# Designing a minibinder against a Peptoniphilus peptidase C39-like protein

A surface that mixes aromatic rings with arginines poses two chemical problems at once. The rings offer nonpolar faces to cover, while the charged groups beside them need water or polar partners. The site considered here, on a peptidase C39-like domain-containing protein from Peptoniphilus, presents this mixture largely on loops, and a helical binder of 64 residues must accommodate both kinds of chemistry.

Target sequence: MEKGLKLTQSHFIDIEGRYGFDQNALAGRWSRYHVDRSCGIAAMANLISYGRAQFVMSRGESFDLMDRILHYAPPRPWGIARPGILKTAVKAMNLPFSLDVLSGKVGSRKARPFIEKHLAHDRPVALLNTNHPHKAFRYHWVTITELLEEDGALMVRFSSWGRRYKLPYDLLLSDNTVYRALIALVPRKEQ

Starting binder: SRERLREVAKRFLRDLKERGIDLKDLTMEKLVERLREFFIENNIPFVEEDIYIVIKFIDEILDQ

Backbone model:
């Protein structure tokens, strides 16, 4: 991992220049209630699109996918707090994936091998932080696309609101967060 | 235990209904704060992780 682990698609999912799905881009289409509560829908759209090798799409195509996910995974007033509703959405949409989930009291050390495993198989990892010292990550889903080392420090790259970010790993995966969910979509074997 | 926290979820939902609190008004921050208060006010031992486990059970109960 010294050089890092990254997805094969360096632009992740290119939506007219964005880096992944952006729930705020739906402000004129969705109610304010849904826009404010659907970062989990954007994260799931990231996982679905990447898993289906849909690495480039129009803004309209991105809205259509998020609409479909909203139909099957409508958020509670407190957002999407558990992976189970996203599993139900994947099943209802008849998608050829299963969810790999790590949730609960997941510290930075426990989260790292889960992230490494999926990035090594060209699979992005959706992350929910609940309580977090920084408001930008509190009760918010992001999608991890890369782990890399810079100057001896582990860094993580991720998509949030259709934008590309890079932060110290221990900042995003703060050990002050007492509950986390990490999700990847794995191609379902014939079963 | 999980059964204990599921019962807390049921008791909490009944308490909200009795107080006339609409679930649509509960952001995650408000929900977490009200649950913490509920644990404290009812002298129920907890760690902070338990709050998020109860929220999971609330979601499950509401799906029924």

All structures and effects on binding described here are computed, not measured.

In the starting model, binder residues M28 and L31 on helix 2 and I58 and L62 on helix 3 gather around target W78. Binder Y52 lies against target Y139 and its neighbors, while binder D59 and D63 form salt bridges with target R76 and R82. Each mutant is made from the baseline, the best design so far, and compared with it. Residues belong to the binder unless marked as the target's.

1. S1N and T27D leave computed binding about the same. Position 1 has no lasting target contact in either form, and loop residue 27 only grazes target P77 and W78 before and after. The backbone hydrogen bond from L26 to target W78 disappears while L23 settles against that ring, so small changes may offset each other. The starting design remains the baseline.

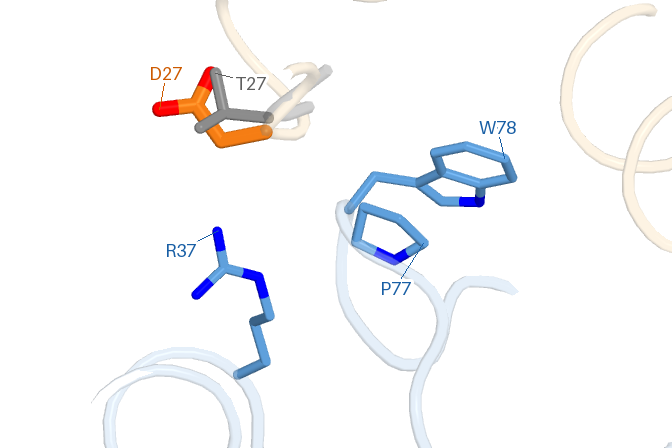
T27D near target R37, P77 and W78, with the old side chain gray, the new one orange and target residues blue. These views use one predicted model apiece and draw its polar contacts as dashes; only those that persist from model to model count as bonds in the text.

2. With M28V, L31V, E48A and D59Y, computed binding goes down. The mutations shorten two side chains on target W78, trim one on target V178 and remove the carboxylate that paired with target R76 and R82. Losing that charge is a plausible cost, but the mutant has no reliable pose, and the four effects cannot be separated.

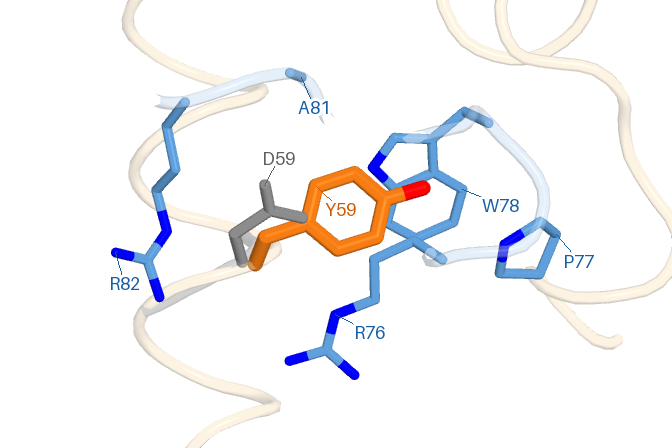
D59Y laid onto the earlier design's pose, beside target R76, W78 and R82.

3. K24R, M28Y, E49D and D63H bring a predicted loss. In the baseline, M28 touches target W78 and Y139, E49 hydrogen-bonds to the backbone of target K105, and D63 pairs with target R76 and R82. A bulkier ring, a shorter acid or a missing charge could disturb these contacts, although the model cannot place the mutant well enough to show which.

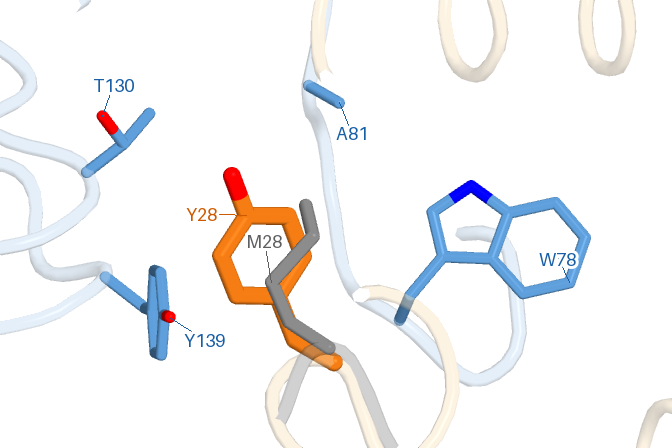
M28Y superimposed on the earlier pose, with target W78, A81, T130 and Y139.

4. E49W makes no appreciable difference to predicted binding. This helix 3 position gives up its hydrogen bond to the backbone of target K105 but still rests against that residue. Either the bond contributes little or the indole's packing compensates for it. The mutation is not kept.

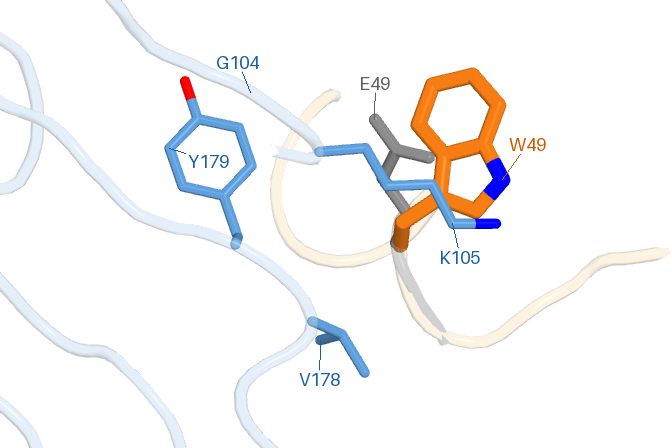
E49W beside target K105, V178 and Y179.

5. With M28V and K56H, the modelled interface improves. The smaller valine keeps contact with target W78 and Y139. On helix 3, a lysine that only brushed target R82 becomes a histidine lying against target Y179. In the loop, K24 now meets target Y33, and the L26 backbone exchanges its hydrogen bond to target W78 for one to target R37. Either mutation could be responsible, and both enter the baseline.

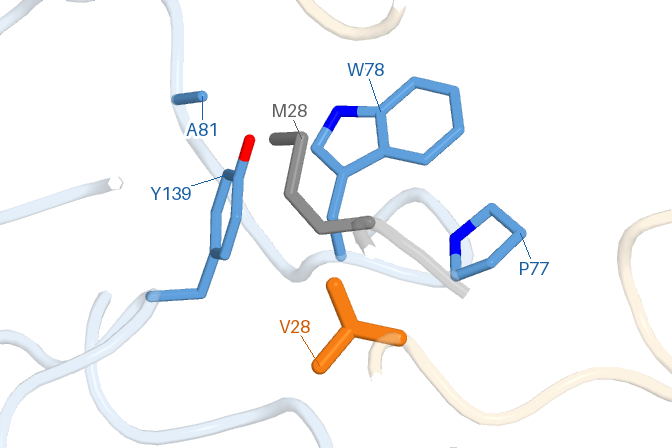
M28V beside target P77, W78 and Y139.

6. L31I produces a large predicted gain. Leucine touched target W78, whereas isoleucine reaches both W78 and the adjacent target P77. The two side chains are isomers, so the benefit probably comes from shape: branching nearer the backbone seems to suit this proline and tryptophan pair. Elsewhere, L23 gains contact with target W78, and target R82 packs against H56 and forms a salt bridge with D59. I31 is carried forward.

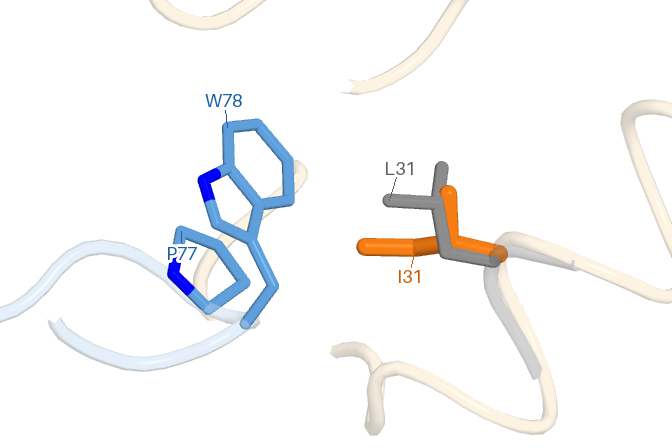
L31I with target P77 and W78.

7. L26E, V28D, I55W and I58F send computed binding sharply down. V28, I55 and I58 all lay against target W78, with the first two also touching target Y139. The mutant puts charges in and beside this nonpolar cluster and enlarges two of its members. The cost of burying an acid, or simple crowding, could explain the result, but no dependable pose emerges.

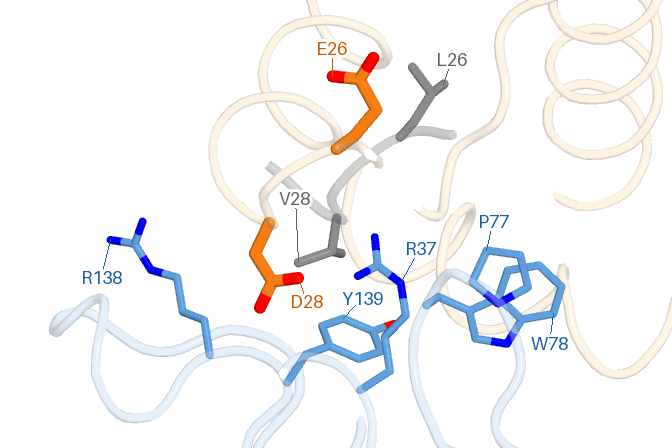
V28D and L26E near target R37, W78, R138 and Y139.

8. R14E, D22P, K24V and F57I make the design more likely to bind, by the model. Only loop position 24 contacts the target steadily, and valine rests on target Y33 as lysine did. The salt bridge from D59 to target R76 is lost, so the contacts do not explain the gain. Proline may stiffen the loop, or the changes in helices 1 and 3 may help the binder's own fold. All four join the baseline.

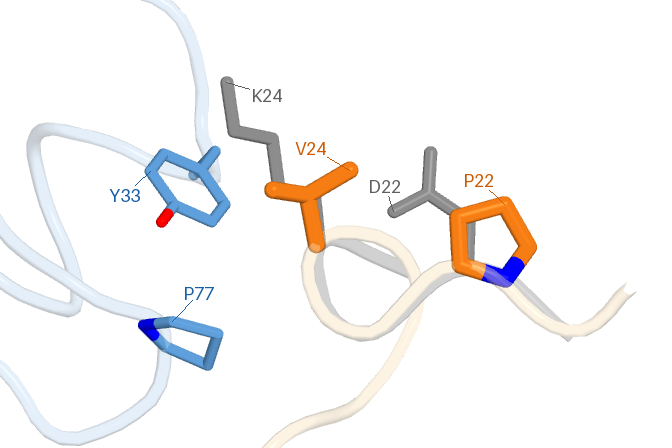
K24V and D22P with target Y33 and P77.

9. D59Y and L62Q cause a large predicted loss. Near the end of helix 3, D59 supplied a hydrogen bond to target W78 and a salt bridge to target R82, while L62 lay against target R76 and W78. Tyrosine lacks the charge and glutamine is a more polar cover for the ring. Both are plausible liabilities, though the mutant's placement is too uncertain to assign new contacts.

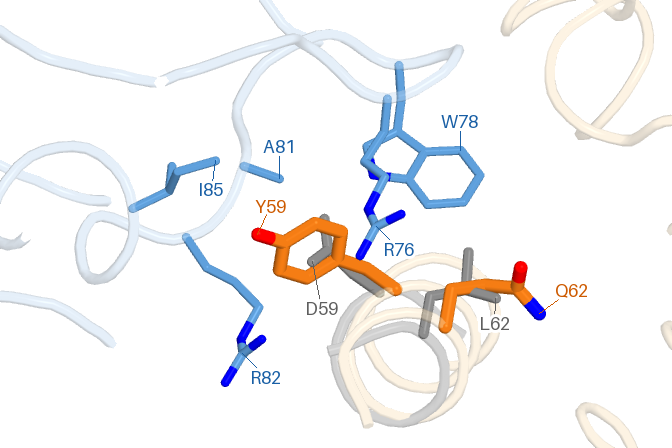
D59Y and L62Q overlaid on the earlier pose, near target R76, W78 and R82.

10. V28M restores the starting residue, and the modelled interface deteriorates greatly. Methionine touches the same partners as valine, target W78 and Y139, while D59 switches its salt bridge from target R82 to target R76. This single mutation shows that valine is preferred in the present baseline. Its compact, less flexible side chain may seat helix 2 better, a difference that the identity of its partners cannot reveal.

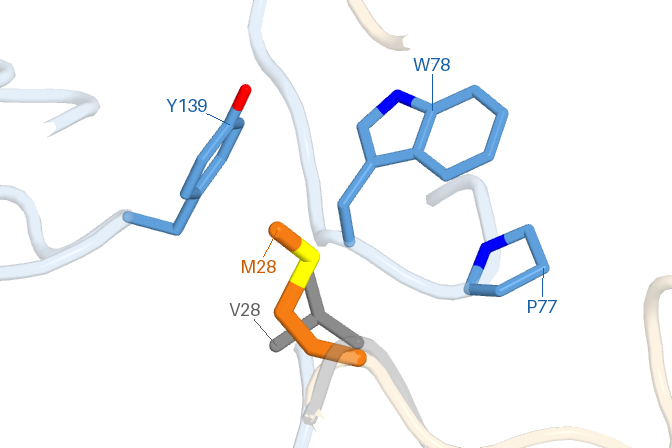
V28M beside target P77, W78 and Y139.

11. V28Y, I31L, E49S and H56E lower computed binding steeply. Y28 adds contact with target A81, and E56 hydrogen-bonds to target Y179. However, L31 no longer reaches target P77, S49 scarcely meets target V178, and the L26 backbone loses its bond to target R37. Giving up V28 and I31, each already favored in a single mutation, probably outweighs the new contacts.

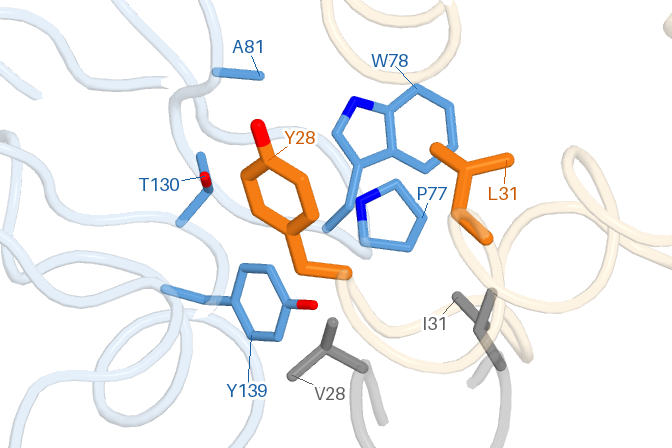
V28Y and I31L with target P77, W78, A81 and Y139.

12. E49N and Y52Q make the design much less likely to bind, by the model. Both helix 3 residues retain their packing partners and gain hydrogen bonds, N49 to target N131 and Q52 to target Y139. Such bonds replace bonds to water, so their net value can be small. They may fail to repay the loss of tyrosine's broad ring against target Y139, although neither mutation is tested alone.

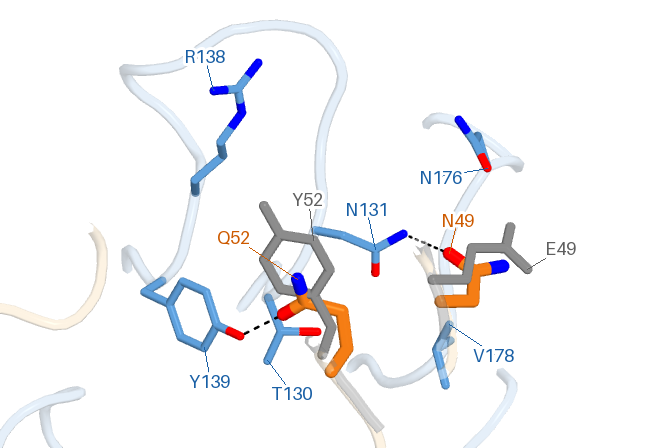
Y52Q and E49N near target N131, Y139 and V178.

13. L23K and E60K give a predicted loss. L23 only skimmed target P77 and W78, whereas K23 meets target Y33 and bonds through its backbone to target R37. Meanwhile I31 loses contact with target P77. K60 stays against target R82, but places a positive charge where a negative one stood. Either the altered loop or repulsion from the arginine could account for the decline.

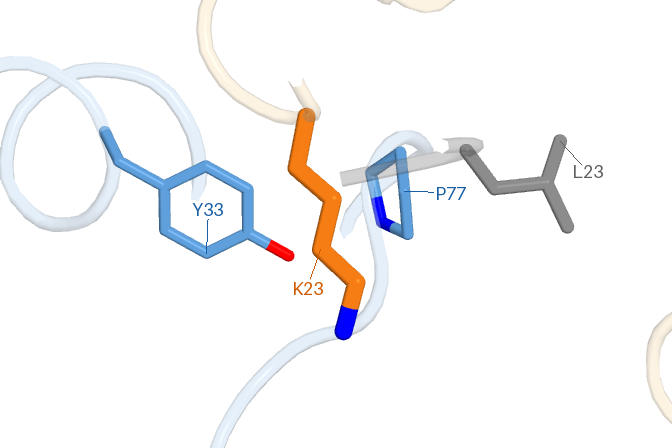
L23K near target Y33 and P77, with the old binder laid onto the new pose.

14. With T27D, I31L, P45S and H56D, computed binding falls a long way. Loop positions 27 and 45 have little or no target contact in either form. D56 gains a salt bridge to target R82 but gives up histidine's packing on target Y179, and D59 shifts from that arginine to target R76. Leucine at 31 again misses target P77, a likely contributor given mutant 6.

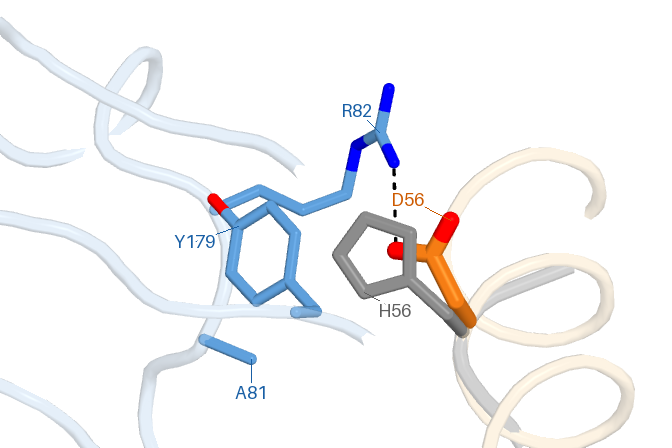
H56D with target A81, R82 and Y179.

15. F46Y leaves predicted binding essentially unchanged. Neither ring at this loop position makes a persistent contact with the target, so the added hydroxyl has no evident partner across the interface. The baseline keeps phenylalanine.

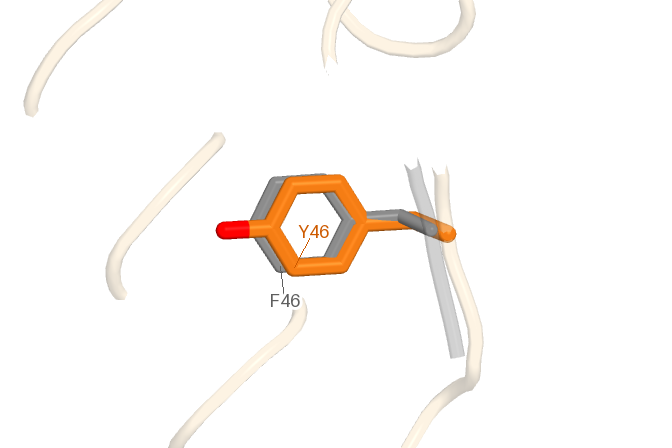
F46Y, with no target residue close enough to be drawn.

16. Y52R lowers computed binding. Arginine keeps the contacts with target N131 and Y139, adds a hydrogen bond to the former and reaches target T130, while I53 loses its contact with target V178. As in mutant 12, a flexible polar side chain gains a bond without improving the prediction. The position appears to favor an aromatic ring, and Y52 stays.

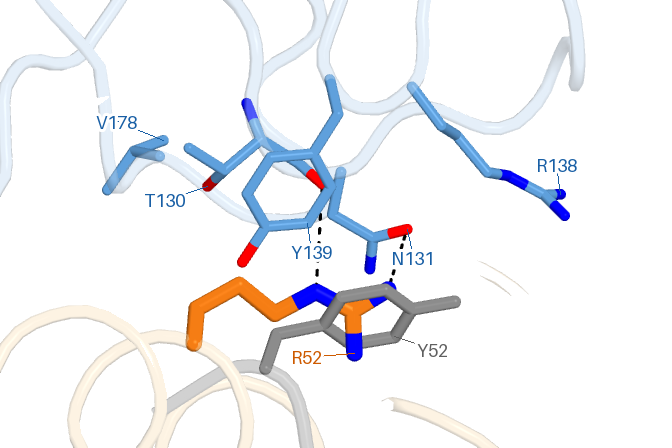
Y52R among target T130, N131, R138, Y139 and V178.

17. L26S and D59T lead to a large predicted loss. S26 preserves the hydrogen bond to target R37, which uses only the binder's backbone. T59 still touches target W78 and R82 and hydrogen-bonds to the tryptophan, but cannot form a salt bridge. The missing charge is a likely cause, though removing leucine may also loosen the loop.

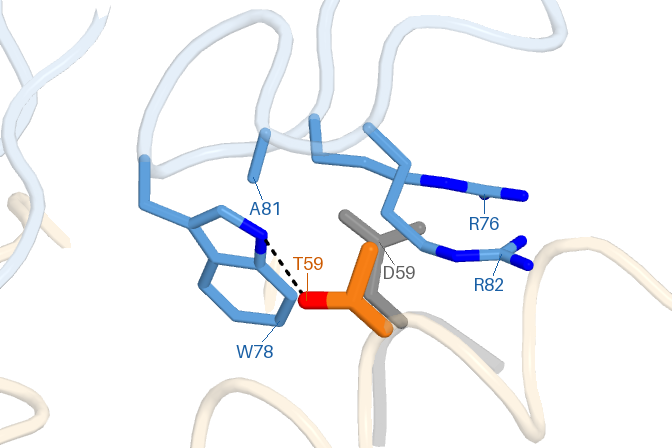
D59T beside target R76, W78 and R82.

18. With R4M and T27D, the modelled interface deteriorates. Position 4 on helix 1 has no steady target contact before or after, and position 27 remains at the fringe near target R37. New salt bridges join E29 to target K135 and D59 to target R76, so the contacts offer no clear explanation. T27D was tolerated in mutant 1, which casts suspicion on R4M, but the baseline was different then.

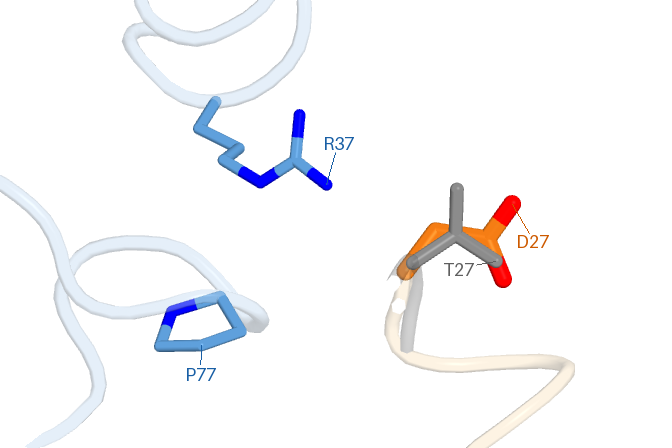
T27D with target R37 and P77.

The best design overall is mutant 8, which carries R14E, D22P, K24V, M28V, L31I, K56H and F57I. Its predicted binding is far better than that of the starting design, and its interface is modelled with confidence.

Final binder: SRERLREVAKRFLEDLKERGIPLVDLTVEKIVERLREFFIENNIPFVEEDIYIVIHIIDEILDQ

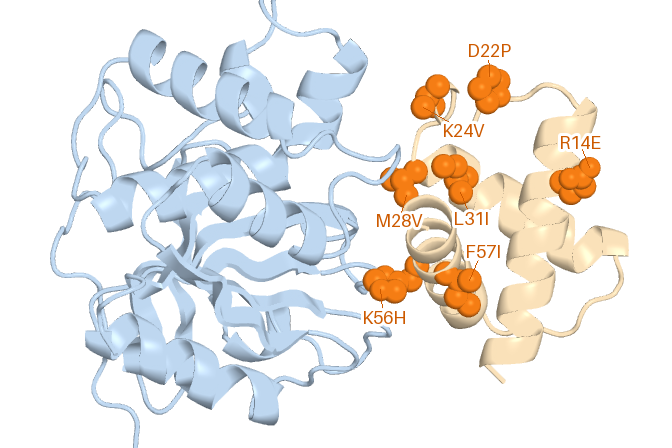
The whole final complex, with the target pale blue, the binder pale orange and side chains that differ from the start shown as orange spheres.

The predictions favor a closely fitted aliphatic cluster around target W78, built from V28, I31, I55, I58 and L62. The firmest evidence concerns two beta-branched residues: valine is strongly preferred to methionine at 28, and isoleucine to leucine at 31, where it also reaches target P77. Beside this cluster, the favored design places rings against the target's tyrosines, Y52 on target Y139 and H56 on target Y179, although the histidine's contribution is never isolated.

At the charged edge, the predictions favor acids near the end of helix 3. D59 links target W78 and R82, E60 lies against target R82, and D63 pairs with target R76 and R82. Every mutant that replaces one of these acids fares worse, though each also carries other mutations.

By the model, the changes to avoid are added bulk or charge in the nonpolar cluster, flexible polar replacements for Y52, and loss of negative charge beside the target's arginines. Extra hydrogen bonds and salt bridges appear in several poorer mutants, so the fit around target P77, W78 and Y139 should be preserved before more polar contacts are sought.